Designing a minibinder for holo-[acyl-carrier-protein] synthase

The target is holo-[acyl-carrier-protein] synthase from Actinomycetes.

Target sequence: MWIGIDVLTEDELSGLLGRPWFRAFVYDADELALAEGLGEGRTREFLTGRFAAKEAVLKVLGTGVGAGVTFRQVAVLRTAGGAPEVRLSGAAARRARECGIGAVDVSVTHKKGLVMAAAIGVPERCGGAAPAGAGCRHGRVSGARPRR

Starting binder sequence: DEYDENVLNLTEEEAEKMSLEELKKAFTQILKKAKEMTGKSSKFYVKGPFGKVDEDGNVSFVEDVDESLLRELIIFTAAFLKKKERKIEEAQ

The two are predicted to dock like this:
């Protein structure tokens, strides 16, 4: 089980967020839909927050983008109550299962020109449990190594 | 390693009164509490303008770490972990 934390400045992605290819590469369509109706500045803040959240979740999975894992596979959506909700797909979901992670919780905040995101993996209860070395290979070549 | 088990209850008012050295210590204690909550084999991947965190939860702060940044990061991280502590217990 892992903890991921990511901190960005609000303007760190400003050039990239203006490019349609970057948005399509990083964000699921359902994530982009959450930004509909926001002004330009608030859209940038929202998308920067989601980027930080995705980075924090990838750290929970002990992997970066690459080796089949993409940003879009880590969708940060909303519950009915408005809280961030992580949806994993593809290689990201497979990685979570290999690590014995049943769910990933995330929080995002924006303060004093910073975007902060934190994520924690919640263990699978039973039936999916495996020895840590067998089910999670953060230190092995079977998946991307964490970047430092 | 000794840590303050009340560190996740740190308030904004308390954090505002802390010196830079106290803030560095509090952040380190929060990360060590996080490691305890998730198990000793957990890895930390923390990135930001404050510095770097190794896989054991030790922090290498930049020389001119922004005190206000560190204060906000501490408040955020503690609140996040406090909320998840309850959720982890409920999932058991």

All structures and binding changes here are computed predictions, not lab measurements.

Q: What does K84W, in the binder's third helix, do?

A: Predicted binding stays about the same, so the starting design stands. Tryptophan trades lysine's salt bridge with target Asp105 for a hydrogen bond, keeps target Ile120 and reaches Val122. Binder Lys83 replaces Lys87 in pairing with Asp105, so the changes may balance.

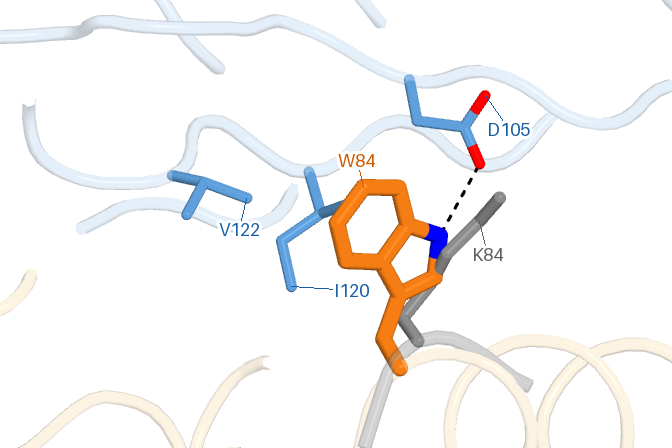
K84W beside target Asp105, Ile120 and Val122, with the old side chain gray, the new one orange and target residues blue. Dashes in these pictures mark polar contacts in a single prediction; some don't hold up in repeat predictions, and the text doesn't count them.

Q: What about T38F, in the second helix?

A: It is a comparable predicted binder and is not kept. Threonine rests against target Met1 and Ile3, and phenylalanine adds Ile120, but the extra hydrophobic contact brings no clear benefit.

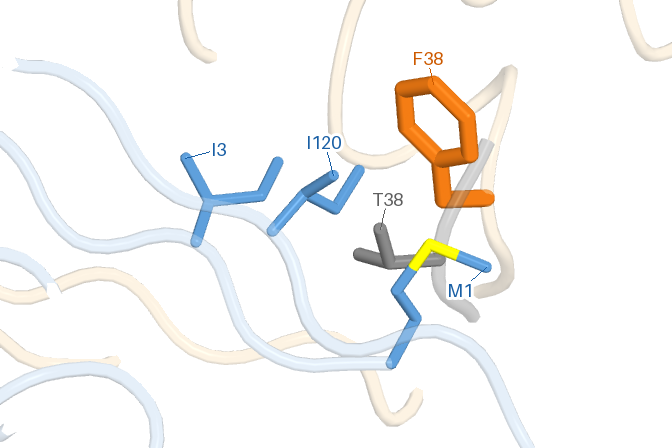
T38F with target Met1, Ile3 and Ile120.

Q: How does F80R, in the third helix, fare?

A: The design is a far poorer predicted binder. Binder Phe80 lies across target Ser107, Ala118, Ala119 and Ile120, whereas the arginine variant cannot be placed reliably. This largely nonpolar strand surface probably offers little compensation for burying a charge.

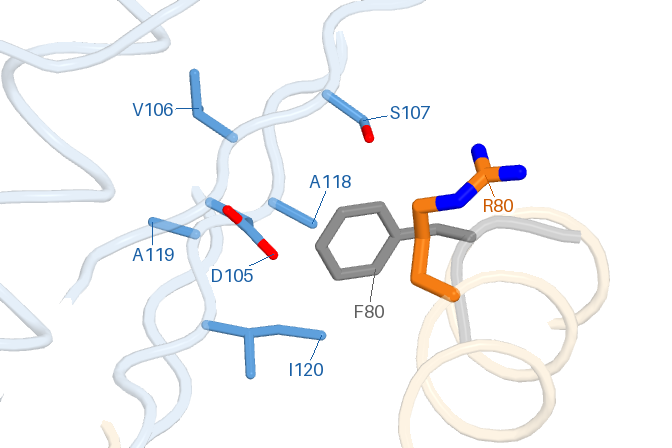
F80R with target Ser107, Ala118, Ala119 and Ile120.

Q: What happens with D54N in the second strand, E55D in the following loop and F76M in the third helix?

A: Together they make a poorer predicted binder, with no dependable bound arrangement. Binder Asp54 and Glu55 have no lasting target contacts, while Phe76 covers target Ser107 to Thr109 and Met116 to Ala118. Losing that broad ring is the likeliest cause, though the trial does not isolate it.

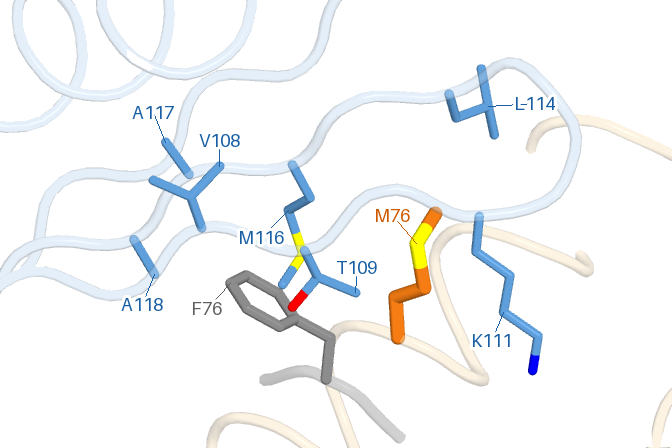
F76M with target Val108, Thr109, Met116 and Ala118.

Q: And A34D in the second helix, E55F in a loop and L81V in the third helix?

A: This is a poorer predicted binder whose placement is uncertain. Originally, binder Leu81 sits against target Ile3 and Ala34 grazes it. A shorter side chain or a new charge beside that hydrophobic residue could each hurt.

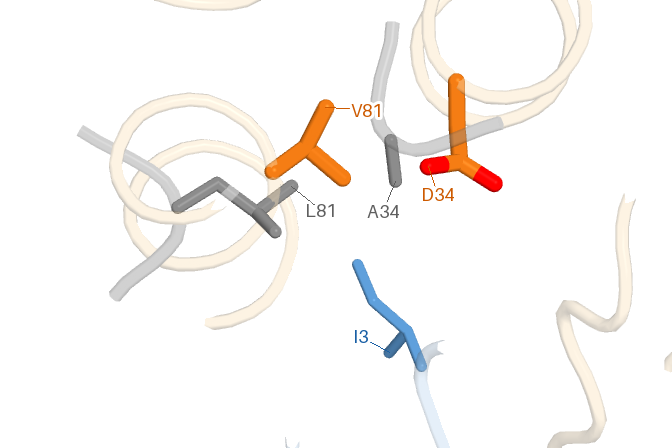
L81V and A34D with target Ile3.

Q: What is the effect of E72Q, in the third helix?

A: Predicted binding hardly moves, and glutamate stays. Glutamine gives up salt bridges to target Lys111 and Lys112 but still lies against both and adds Met116. Those charge pairs appear dispensable.

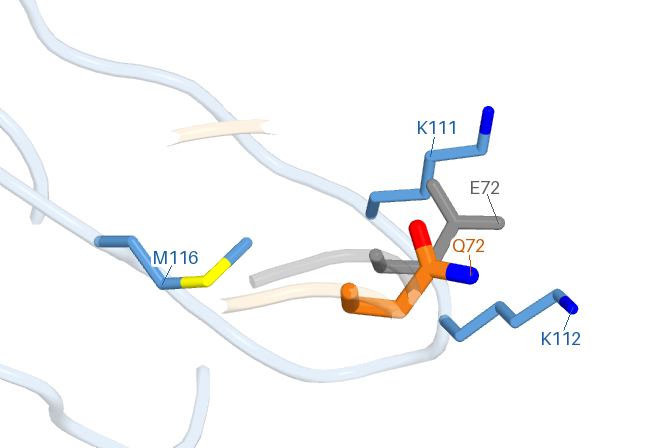
E72Q with target Lys111, Lys112 and Met116.

Q: How does A34L, in the second helix, compare?

A: It is neither a better nor a poorer predicted binder, so alanine remains. Leucine turns a glancing touch on target Ile3 into fuller contact, suggesting room for a larger nonpolar group but little reward.

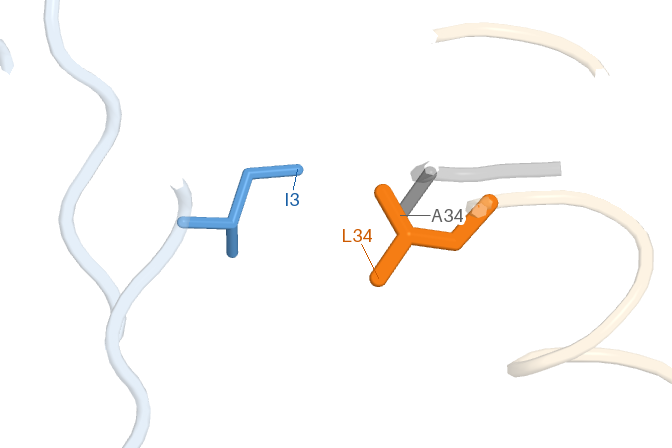
A34L with target Ile3.

Q: What does K84R do in the third helix?

A: It yields a better predicted binder, which becomes the best design so far. Arginine keeps the salt bridge to target Asp105, leaves Ile120 and forms a hydrogen bond to Ser107, while binder Lys87 loses its own bridge to Asp105. Arginine's broad guanidinium group can serve neighboring polar partners at once, which may help here.

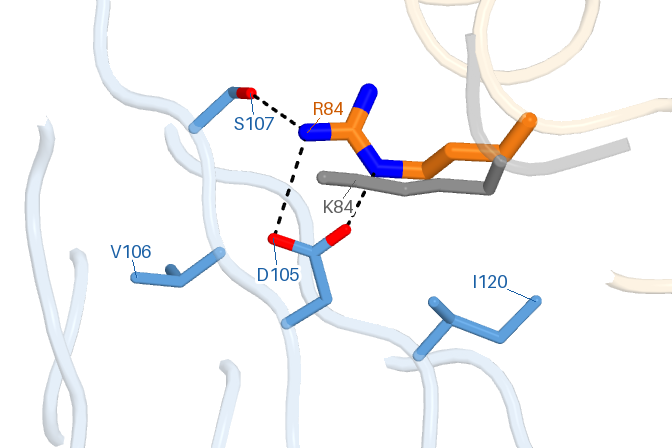
K84R with target Asp105, Ser107 and Ile120.

Q: What follows from Y45W, in a loop, with R84N?

A: The pair gives a similar predicted binder and is not adopted. Either aromatic residue leans on target Lys59. Asparagine loses target Asp105 and Ser107 and touches Ile120, while binder Lys87 regains Asp105 and binder Ser68 hydrogen-bonds to target Lys112. These gains or the tryptophan may compensate, so arginine's contacts are not indispensable.

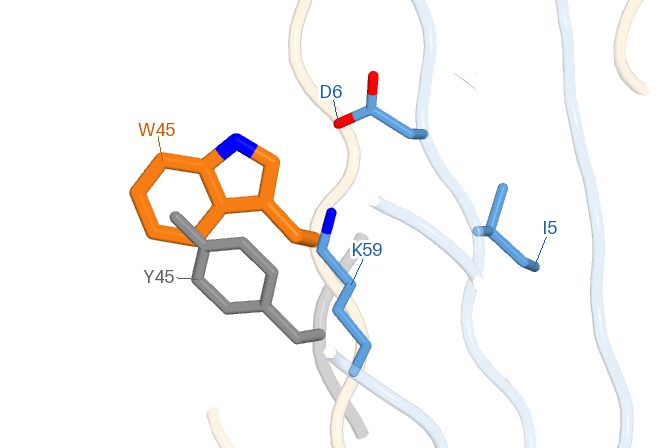
Y45W with target Ile5, Asp6 and Lys59, the old binder overlaid on the new pose.

Q: How about K43L, in a loop, with E72P in the third helix?

A: Predicted binding is essentially unchanged, and neither is kept. Leucine contacts target Trp2 as lysine does. Proline loses the salt bridge to target Lys112 and only brushes Lys111, Leu114 and Met116, while binder Lys87 pairs with target Asp105. Position 72 again looks tolerant.

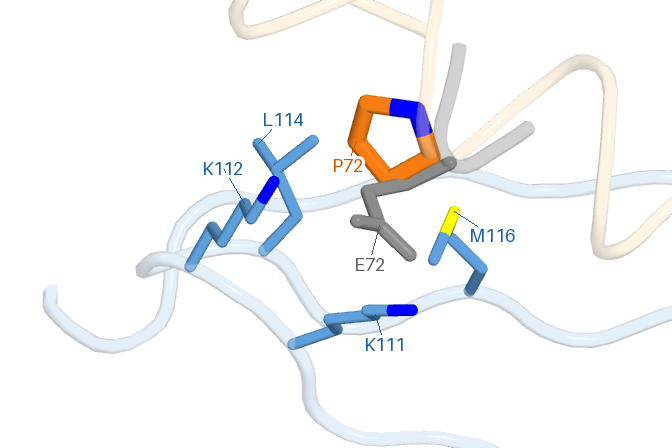
E72P with target Lys111, Lys112, Leu114 and Met116.

Q: What do E72D and F76H do together in the third helix?

A: They produce a far poorer predicted binder with no trustworthy placement. Binder Glu72's bridge to target Lys112 has looked dispensable, so suspicion falls on histidine. Its smaller, more polar ring probably suits the surface around target Met116 and Ala118 less well.

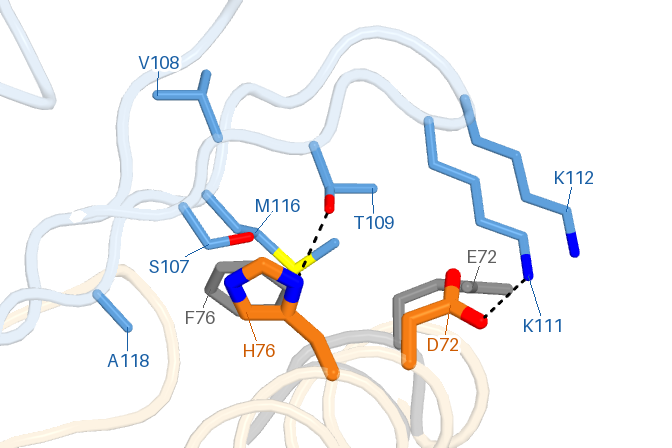
F76H and E72D with target Thr109, Lys111, Lys112, Met116 and Ala118.

Q: What about E16F in the first helix, with E72I and F80L in the third?

A: The result is a much poorer predicted binder, and its bound geometry is unresolved. Binder Glu16 only skims target Lys112, which Glu72 pairs with. Leucine may fail to replace Phe80's flat contact with target Ala118 to Ile120, although the other substitutions could contribute.

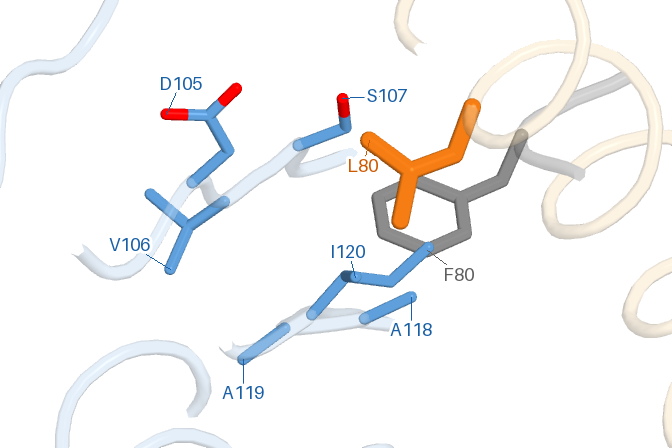
F80L with target Ser107, Ala118, Ala119 and Ile120.

Q: How do L69I and F76L, both in the third helix, fare?

A: This variant is a far poorer predicted binder, lacking a reliable fit. Both positions stay hydrophobic, so shape probably matters. Isoleucine might disturb the contact that binder Leu69 makes with target Leu114, but the earlier Phe76 replacements point toward the missing phenyl ring.

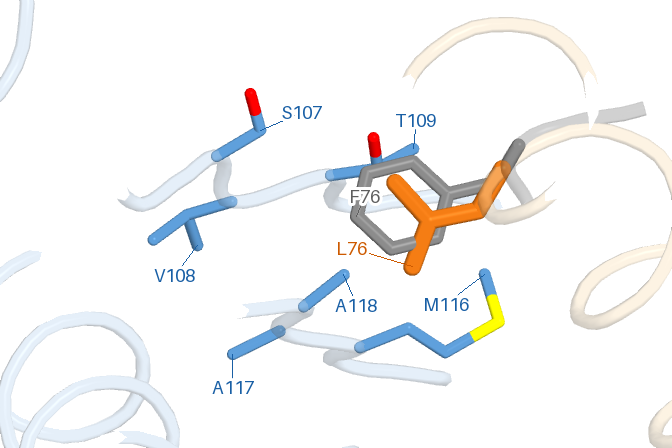
F76L with target Ser107 to Thr109 and Met116 to Ala118.

Q: What happens with K40L, S41E and F44K, in the loop after the second helix?

A: The design is a far better predicted binder, and all three join Arg84 in the best design so far. Where binder Lys40 has no stable partner, leucine nestles among target Trp2, Ile101, Gly121 and Pro123. Position 41 stays unengaged, and Lys44 exchanges phenylalanine's faint touch on target Ile3 for a hydrogen bond to the target's Gly62 backbone.

The binder also shifts. Its Phe27 meets target Ile5, and its Leu31 gains target Ile3 and a backbone hydrogen bond with Trp2. Meanwhile, its Thr38 leaves target Met1 and Ile3, and its Lys43 leaves Trp2. Burying leucine plausibly drives the gain, but the credit belongs to the set.

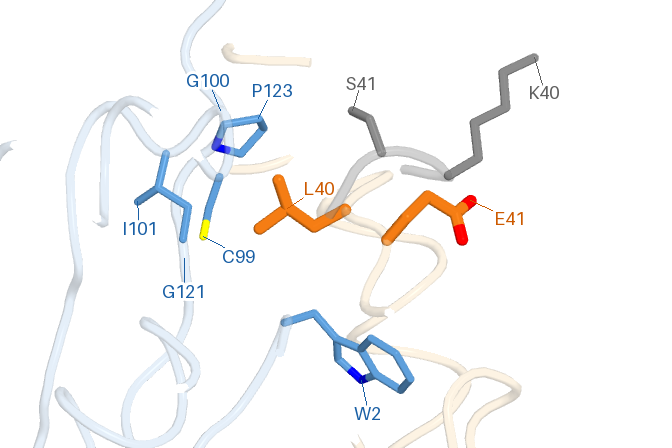
K40L and S41E with target Trp2, Ile101, Gly121 and Pro123, the old binder overlaid on the new pose.

Q: What does A34P do in the second helix?

A: It makes a far poorer predicted binder. Proline still contacts target Ile3, but binder Leu31 loses target Trp2 and Ile3, and binder Val46 loses target Lys59. Contacts gained elsewhere do not make up the difference. Lacking a backbone amide hydrogen, proline probably distorts the helix that positions Leu31.

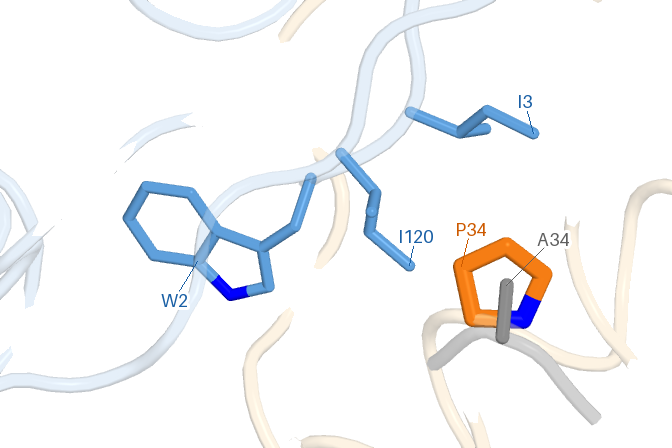
A34P with target Trp2, Ile3 and Ile120.

Q: And K35A in the second helix, with E72Q and F76D in the third?

A: A much poorer predicted binder results, with no convincing docked structure. Alanine removes the side chain resting on target Trp2, and aspartate brings a charge to the target's Met116 to Ala118 stretch. E72Q alone is neutral in the starting design, so the other two are likelier causes.

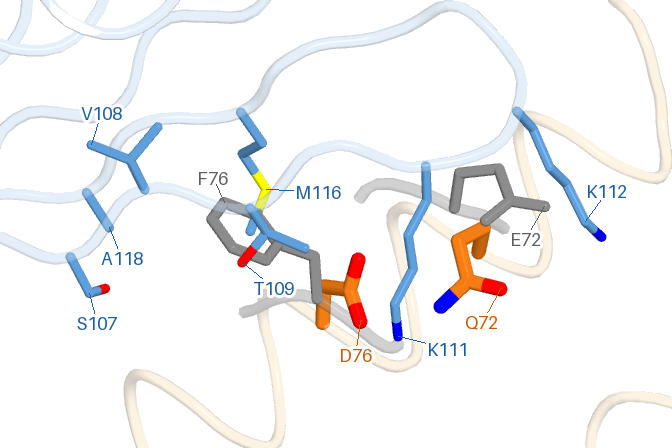
F76D and E72Q with target Thr109, Lys111, Lys112, Met116 and Ala118.

Q: What comes of T38F in the second helix, G57I in the third strand and I88F in the third helix?

A: The combination is a far poorer predicted binder. Binder Phe38 keeps target Ile120 but loses Trp2, Ile57 loses glycine's slight touch on Trp2, and Phe88 loses Ile120. The binder shifts, taking its Leu31 and Ala34 off target Ile3. The added bulk may prevent close seating, though no single substitution can be blamed.

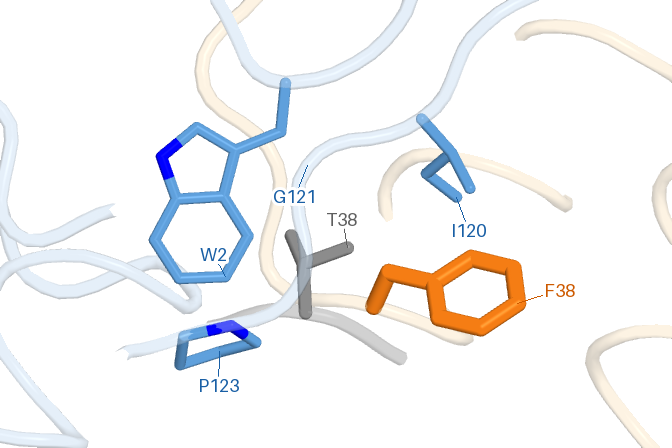
T38F with target Trp2, Ile120, Gly121 and Pro123.

Q: How do F27Y in the second helix and K52I in the second strand compare?

A: They give a better predicted binder, and both are carried forward. Tyrosine contacts target Ile5 just as phenylalanine does, and position 52 has no steady target contact before or after. Binder Pro49 moves from target Val7 to Ile5, which binder Leu73 also gains and Phe50 loses. These small rearrangements do not clearly explain the improvement.

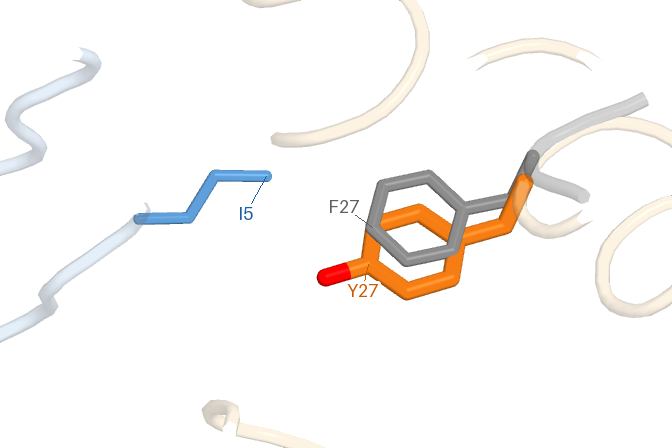
F27Y with target Ile5.

Q: What is the effect of L40V and E41A, in the loop after the second helix?

A: The design is a far poorer predicted binder. Valine retains target Trp2 but loses Ile101, Gly121 and Pro123, while alanine gives up only a marginal touch on Trp2. Other contacts go too, including binder Leu31's with target Ile3. Valine is probably too short for this site, although E41A is not tested separately.

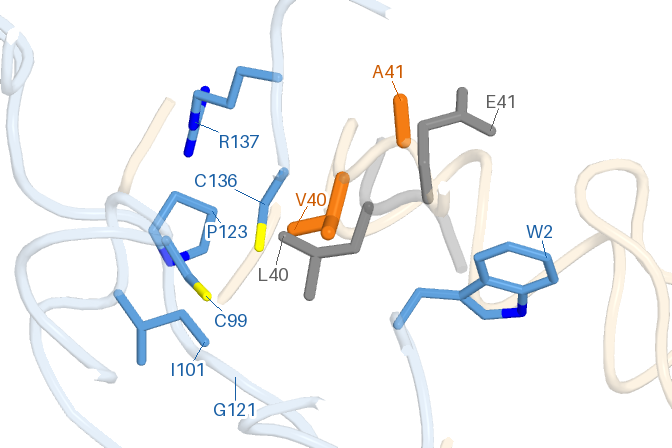
L40V and E41A with target Trp2, Ile101, Gly121 and Pro123.

The best design overall carries F27Y, K40L, S41E, F44K, K52I and K84R. It is a far better predicted binder than the starting design, with a confidently modelled interface.

Final sequence: DEYDENVLNLTEEEAEKMSLEELKKAYTQILKKAKEMTGLESKKYVKGPFGIVDEDGNVSFVEDVDESLLRELIIFTAAFLKKRERKIEEAQ

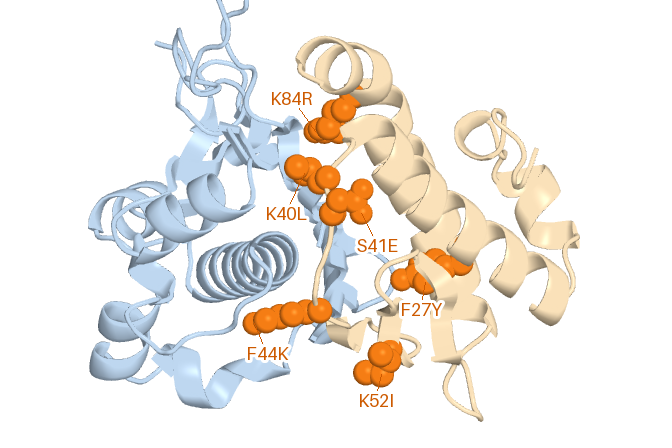
The final complex, with the target pale blue, the binder pale orange and side chains that differ from the start as orange spheres.

For this target, the predictions favor hydrophobic coverage of its strands. Binder Phe76 and Phe80 span target Asp105 to Thr109 and Met116 to Ile120, and every trial replacing either gives a poorer predicted binder, though most include other substitutions. Leucine is favored at binder position 40, reaching target Trp2, Ile101, Gly121 and Pro123, in the company of Glu41 and Lys44. Binder Tyr27, Leu31, Ala34, Leu73 and Leu81 cover target Ile3, Ile5 and Val7.

Polar positions look more flexible. Arginine is favored over lysine at binder position 84, opposite target Asp105, while the salt bridges of binder Glu72 appear optional. The predictions argue against charged or smaller side chains in place of the two phenylalanines, proline at position 34, shortening positions 40 and 41 together, and adding bulk at 38, 57 and 88 at once.